Designing a nanobody against an S23 ribosomal protein

Our target is a protein annotated as S23 ribosomal protein, from the bacterial candidate phyla.

Here is its sequence, which may represent a single domain: MAEDFKKLKIWQNAHELMLRVYELTNTFPKEETFNLTSQIRRAATSVSANIAEAQGRYHDAETIHFIYNARGSAEEVRSHLTACIDLDYISKKDFDKLEEEYIGLIKGMNSFIRSIKHKALN

And here is the nanobody we start from: QVQLQESGGGTVQPGGSLKLSCSAAPEVIEDVSVLGWFRQAPGQEREFVAGIGWSSGATYYADSVKGRFTISRDNAMNAVYLQMNSVKAEDTAVYYCAAGQNRSLIREASGKDYWGQGTQVTVSS

The predicted pose of the binder on its target:
């Protein structure tokens, strides 16, 4: 039986952070609807989607590939968050909180990759 | 504990100048992205005057004050200023410092907007 991606902590955290990005960006100026708003939401959604896709893969190399993609999307969110604070779209409090949580998520994905590589050696 | 404190209000002659100041508590600065000024004349609705992005320093003005008023900030002092030049009788109002989360200063209903107590500006000859 394939493991349910919904049970992975990295997926749960990515999903919760994506929902918070959607809520945060509801207040952005309308001119950003098809620019910054859509780009950060797409990147945030891609994090959890790639983690879910990794769980659907048979080979460890494919699994790791999709976690690398998720990590790249998480870094893209961090780049967009930096633009958001520099454009005065979000407060320092909201930026610091989301920045710290996305860094934690990236560390969690790195740990997940290491655990797969260690199993492959055994 | 005072979150936003206005000062500098008073009486000024038409064509004269006045500078308003707003001091923000550090916890307000951490919680907002934009600060600015609104005003309310007797019998009128409160209206936007000017705003400034805290991080970028970008400025925004109501059409009625463009070219006459200048908003600025001092990040080190957690302060925002409104330089009022070429004042007119219609500038007579209570001026409120306000702070919120985005470029469109948020109306009071958001629950995250901060408002000062107001300072009176009276333009009279």
């Amino acid at each position: 039986m394939a493991e349910d991606f919904k049970k992975l902590k990295i997926w749960q955290n990515a999903h919760e952070l994506m929902l918070r990005v959607y809520e945060l960006t509801n207040t952005f100026p309308k001119e950003e609807t098809f620019n910054l708003t859509s780009q950060i939401r797409r990147a945030a959604t891609s994090v959890s989607a790639n983690i879910a896709e990794a769980q659907g893969r048979y080979h460890d190399a494919e699994t790791i590939h999709f976690i690398y993609n998720a990590r790249g999307s998480a870094e893209e969110v961090r780049s967009h968050l930096t633009a958001c604070i520099d454009l005065d779209y979000i407060s320092k409090k909201d930026f610091d909180k989301l920045e710290e949580e996305y860094i934690g998520l990236i560390k969690g994905m790195n740990s997940f990759i290491r655990s797969i590589k260690h199993k492959a050696l055994n | 504990q005072v979150q936003l404190q206005e000062s500098g209000g008073g009486t000024v002659q038409p064509g004269g100048s006045l500078k308003l100041s707003c001091s923000a508590a550090p916890e307000v600065i951490e919680d907002v992205s934009v600060l600015g000024w609104f005003r309310q004349a007797p019998g009128q609705e409160r209206e936007f005057v000017a705003g400034i992005g805290w991080s970028s320093g970008a400025t925004y003005y109501a059409d009625s004050v463009k070219g006459r008023f200048t908003i600025s900030r001092d990040n080190a002092m957690n302060a925002v200023y409104l330089q009022m030049n070429s004042v007119k009788a219609e500038d007579t109002a209570v001026y409120y410092c306000a702070a919120g989360q985005n470029r469109s200063l948020i109306r009071e209903a958001s629950g995250k907007d901060y408002w000062g107590q107001g300072t009176q500006v009276t333009v009279s000859s």

Numbering runs sequentially along each chain and follows no antibody scheme. The site centers on the target's loop from D88 to S91, with the flanking helix ends and nearby T27.

At the start, the nanobody's CDR2 residues W54, S55 and S56 hydrogen-bond to target D88 through their backbones. In CDR1, S33 rests against the same loop and E30 pairs its backbone with that of target K93, while N102 in CDR3 reaches target T27. Every structure and binding verdict you will meet comes from computation, with no experimental measurement behind it.

Each mutant is compared with the parent, our best design so far. Mutations are always in the nanobody, and the residues they touch belong to the target.

1. We begin with S33G, S56A and G57L. S33 hydrogen-bonds to the backbone of D88 and rests against D88 and I90, S56 bonds to D88 through both backbone and side chain, and G57 only grazes it. The combination is predicted to be severely damaging, and no reliable binding pose emerges. Losing two hydroxyls around D88 is a plausible cause, though the bulky leucine could also contribute.

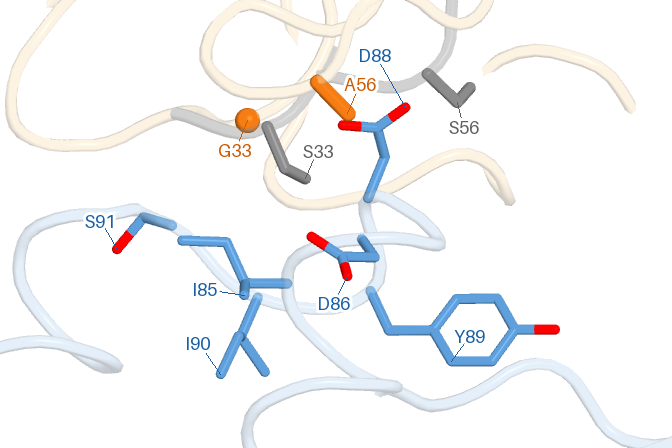
S56A and S33G near target D88 and I90, with old side chains in gray, new ones in orange and target residues in blue. Here and below, any dashes link polar atoms that lie close in one sampled model; a bond that most other predictions lack is treated as absent in the text.

2. N102D alters the CDR3 asparagine that hydrogen-bonds to the backbone of T27. This is predicted to be highly damaging, leaving the nanobody without a convincing placement. Aspartate has nearly the same shape, but cannot donate a hydrogen bond, and its negative charge may be unwelcome near D88.

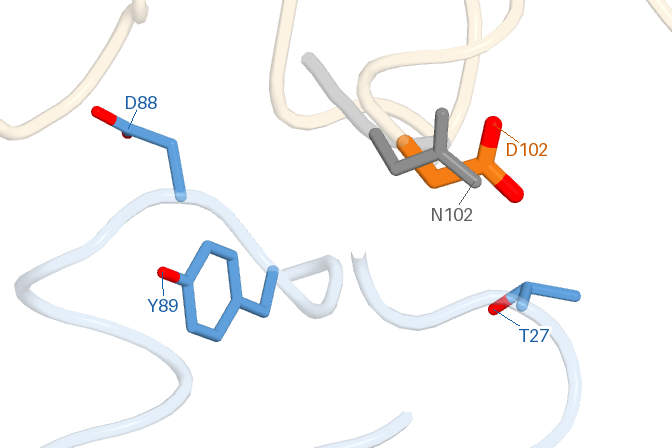
N102D laid onto the parent's pose, with target T27, D88 and Y89.

3. In CDR2, S55N replaces a serine that holds D88 through its backbone alone. The mutation is predicted to be advantageous and gives us a new parent. N55 keeps that bond and adds side-chain hydrogen bonds to D88 and the backbone of I85, while the backbone of nanobody E30 gains one to S91. The longer amide probably reaches partners that serine cannot.

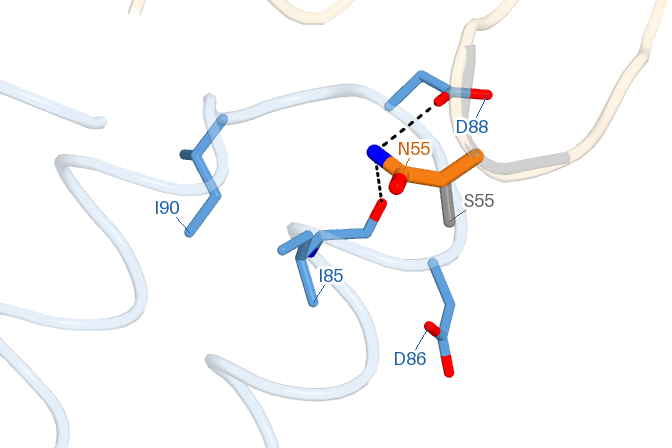
S55N beside target I85, D86, D88 and I90.

4. Now consider E30T. This CDR1 glutamate bonds through its backbone to S91 and K93, and its charge lies near the similarly negative D96. Threonine is predicted to be tolerated, with essentially no change, so we keep the parent. T30 pairs with the backbones of K92 and K93, which suggests that the main chain matters most here.

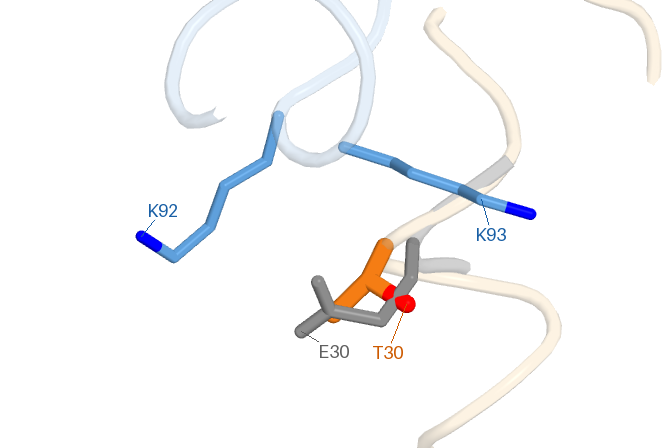
E30T alongside target K92 and K93.

5. S33T adds a methyl group to the serine that leans on D88 and bonds to its backbone. We carry this one forward, because it is predicted to be advantageous. T33 retains the bond and extends its packing to I90 and S91, apparently filling spare room. CDR3 adjusts too, as R103 gains a hydrogen bond to the backbone of L87 and N102 loses its bonds to T27. Nanobody E30 also gives up its bond to S91.

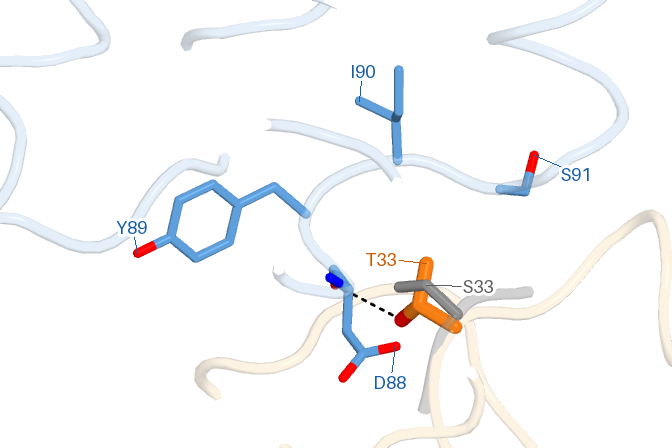
S33T against the target loop from D88 to S91.

6. Next come T33S, G57F and S104T together. T33 fits against D88, I90 and S91, whereas G57 merely brushes D88, and S104 in CDR3 skims T27, F28 and P29. The set is predicted to be damaging. S33 keeps its hydrogen bond but loses I90 and S91, F57 finds no lasting partner, and T104 stays peripheral. Undoing the threonine's packing is a likely contributor, although this mutant cannot separate the three effects.

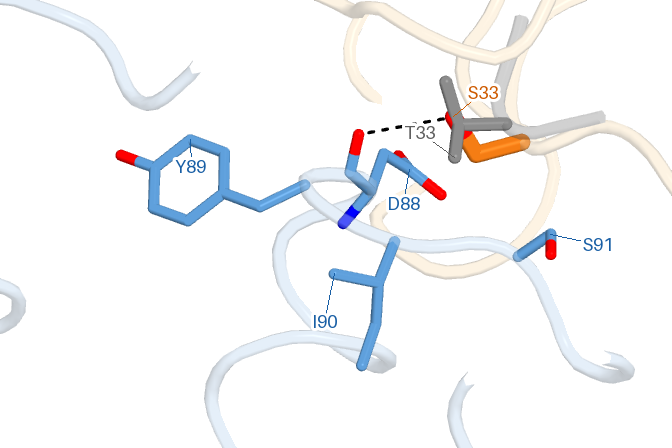
T33S with target D88, Y89, I90 and S91.

7. What about T33K? The threonine bonds to the backbone of D88 and nestles against D88, I90 and S91. Lysine is predicted to be strongly damaging. It bonds to the backbone of Y89 instead and lies against Y89 and I90, while nanobody R103 loses its packing on D88. Despite the acidic residue nearby, this positive side chain seems too long for the space.

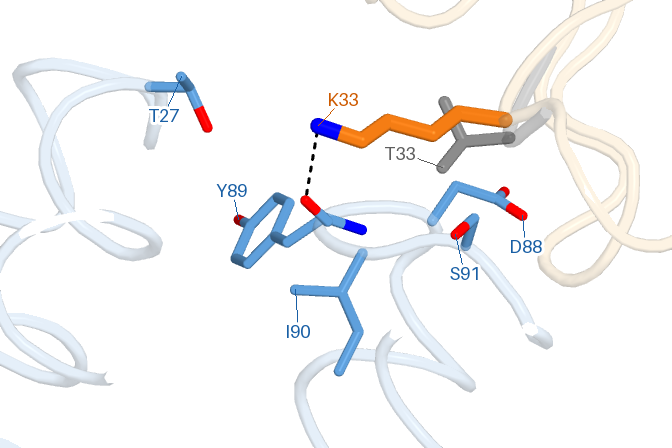
T33K with target T27 and the loop from D88 to S91.

8. S104E puts a negative charge where serine lightly touches T27, F28 and P29. The prediction is that it is damaging. E104 makes no persistent contact, and its neighbor R103 stops packing against D88 and Y89. The cost may therefore be indirect, through a shift in CDR3.

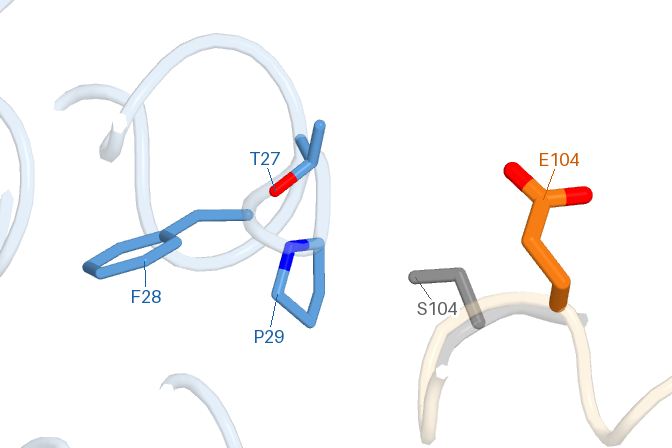
S104E near target T27, F28 and P29.

9. With T33L, a larger hydrophobic residue replaces the threonine that bonds to D88 and contacts I90 and S91. This is predicted to be very damaging. Leucine touches the whole stretch from D88 to S91 but makes no hydrogen bond, and nanobody R103 again loses its packing on D88. Broader contact apparently cannot make up for the extra bulk and missing hydroxyl.

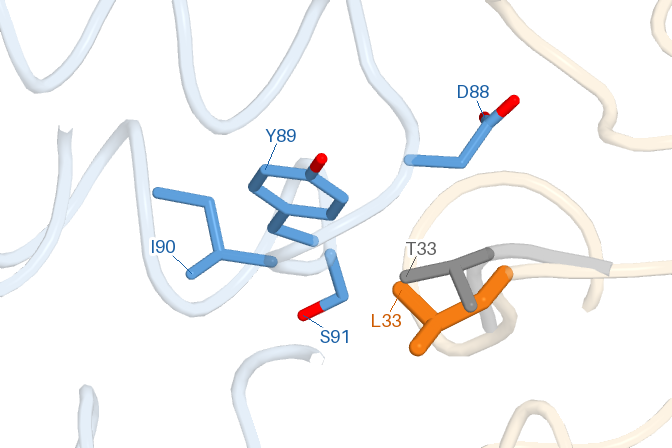
T33L beside target D88, Y89, I90 and S91.

10. V32N changes a CDR1 valine that has only a glancing contact with S91. It is predicted to be severely damaging, with no dependable pose. The interface contacts do not explain this, though valine may support the shape of CDR1 from within.

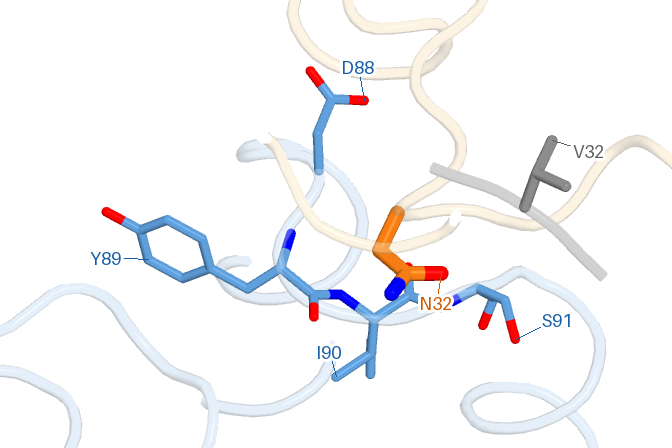
V32N laid onto the parent's pose, beside target D88 to S91.

11. T33V swaps the hydroxyl that bonds to the backbone of D88 for a methyl, keeping the shape that fits against I90 and S91. Valine is predicted to be damaging, though less so than leucine or lysine. Its packing matches threonine's, but the hydrogen bond disappears, as does the bond from nanobody R103 to L87. We can infer that the hydroxyl contributes something beyond shape.

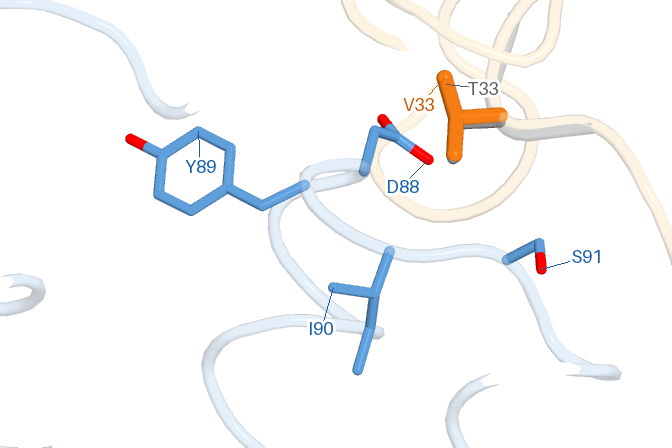
T33V against target D88, Y89, I90 and S91.

12. In CDR3 we combine N102I, S104P and S110G. N102 now only brushes T27, S104 skims T27 to P29, and S110 has no regular partner. Together they are predicted to be highly damaging. None of the new residues holds the target, and nanobody R103 loses its packing on D88. Proline restricts a backbone and glycine loosens it, so the loop may be reshaped, but we cannot blame any one mutation.

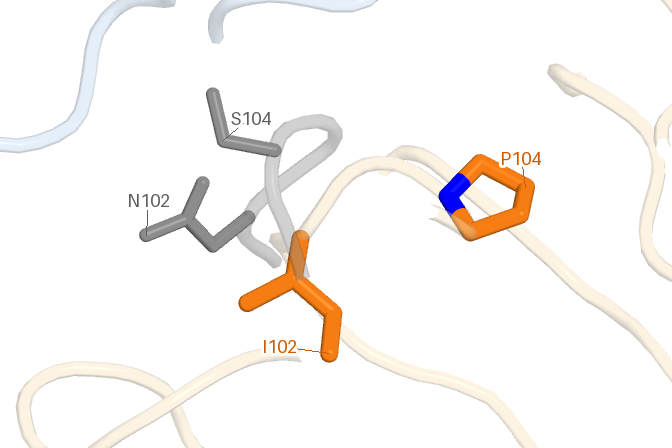
S104P and N102I, with the parent laid onto the new pose and no target residue close enough to draw.

13. R103F replaces the CDR3 arginine that bonds to the backbone of L87 and lies across D88 and Y89. The aromatic ring is predicted to be strongly damaging. F103 makes no sustained contact, presumably because it lacks arginine's flexible reach, hydrogen-bond donors and positive charge beside D88.

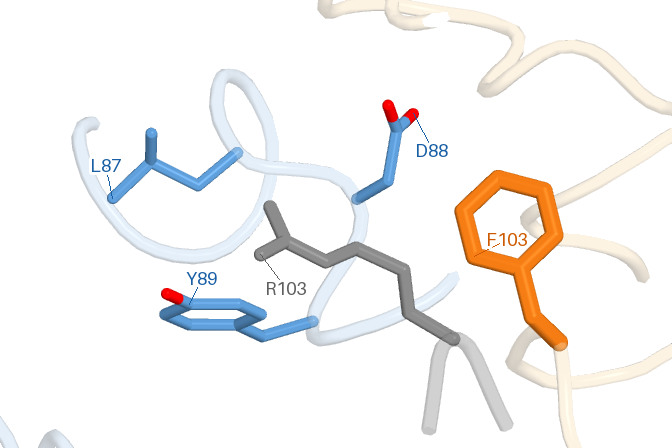
R103F with target L87, D88 and Y89.

14. Now take E30D, Q101R and K112M. E30 pairs with the backbones of K92 and K93, while in CDR3, Q101 grazes Y89 and K112 has no stable contact. The trio is predicted to be advantageous and becomes the parent. D30 keeps the same backbone bonds, and neither R101 nor M112 engages the target steadily. Nanobody T33 even loses its packing on S91, and N55 its side-chain bond to D88. The contacts leave the gain unexplained, and no single mutation can claim it.

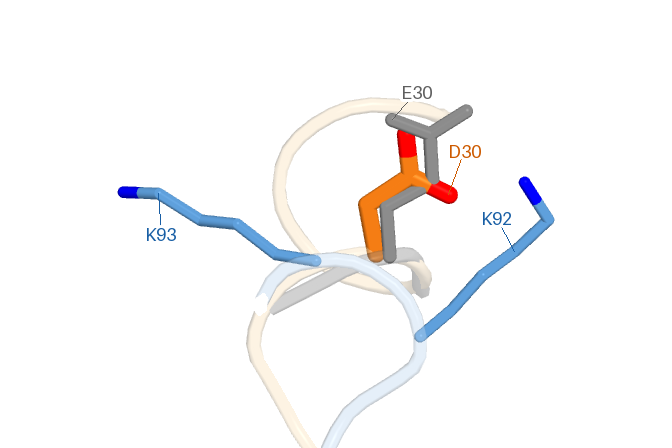
E30D alongside target K92 and K93.

15. D31F, N55L and S56V make three polar positions hydrophobic. D31 in CDR1 lightly touches S91 and K93. N55 bonds to the backbone of I85 and rests on I85 and D86, and both N55 and S56 hydrogen-bond to D88. This mutant is predicted to be severely damaging, and yields no trustworthy pose. Stripping polar side chains from CDR2 is a reasonable explanation, although D31F may share the blame.

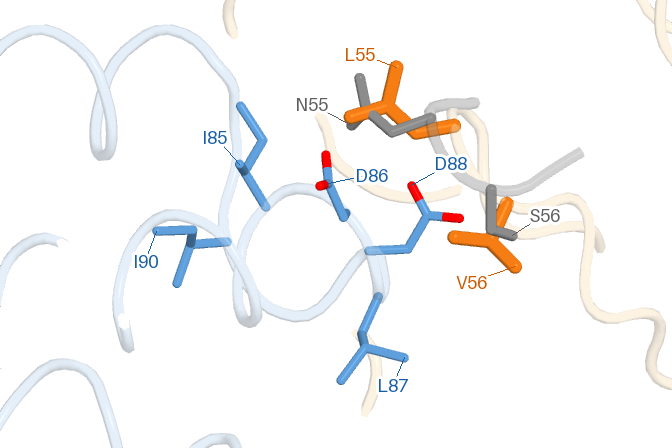
N55L and S56V near target I85 to D88 and I90.

16. V32F, G53A and N55F each add bulk. V32 grazes S91, G53 in CDR2 grazes D88, and N55 holds I85, D86 and D88. The combination is predicted to be very damaging. F32 remains marginal, A53 presses on D88, and F55 lies against I85, D88 and K92, keeping its backbone bond to D88 but losing the bond to I85. Nanobody D30 and T33 also gain packing. Crowding or the lost hydrogen bond may outweigh all this added contact.

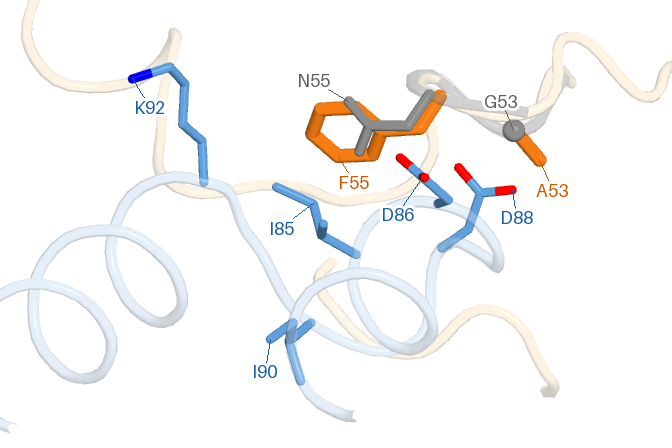
N55F and G53A among target I85, D86, D88, I90 and K92.

Our best design is therefore mutant 14, which carries E30D, S33T, S55N, Q101R and K112M. Its interface is modelled with confidence, and its predicted binding is far better than at the start.

Here is its sequence: QVQLQESGGGTVQPGGSLKLSCSAAPEVIDDVTVLGWFRQAPGQEREFVAGIGWNSGATYYADSVKGRFTISRDNAMNAVYLQMNSVKAEDTAVYYCAAGRNRSLIREASGMDYWGQGTQVTVSS

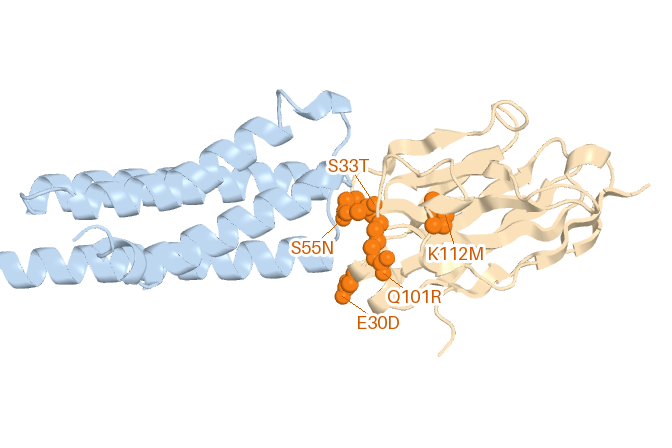
The whole final complex, with the target in pale blue, the nanobody in pale orange and side chains that differ from the start as orange spheres.

So what does this target want? The predictions favor a binder that surrounds target D88 and hydrogen-bonds to the exposed backbone on either side. On the nanobody, that means the backbone of positions 54 to 56 holding D88, helped by serine at 56, with asparagine at 55 reaching I85. Position 33 does best with threonine, compact and polar against D88 and I90, although its hydrogen bond is not evident in the final model. Arginine is favored at 103, spanning L87 to Y89. Position 30 holds K92 and K93 through its backbone and accepts several side chains.

The predictions disfavor long or purely hydrophobic residues at 33, phenylalanine at 103, negative charge at 102 or 104, and combinations that make 55 or 56 hydrophobic. They also favor keeping valine at 32, even though it hardly touches the target.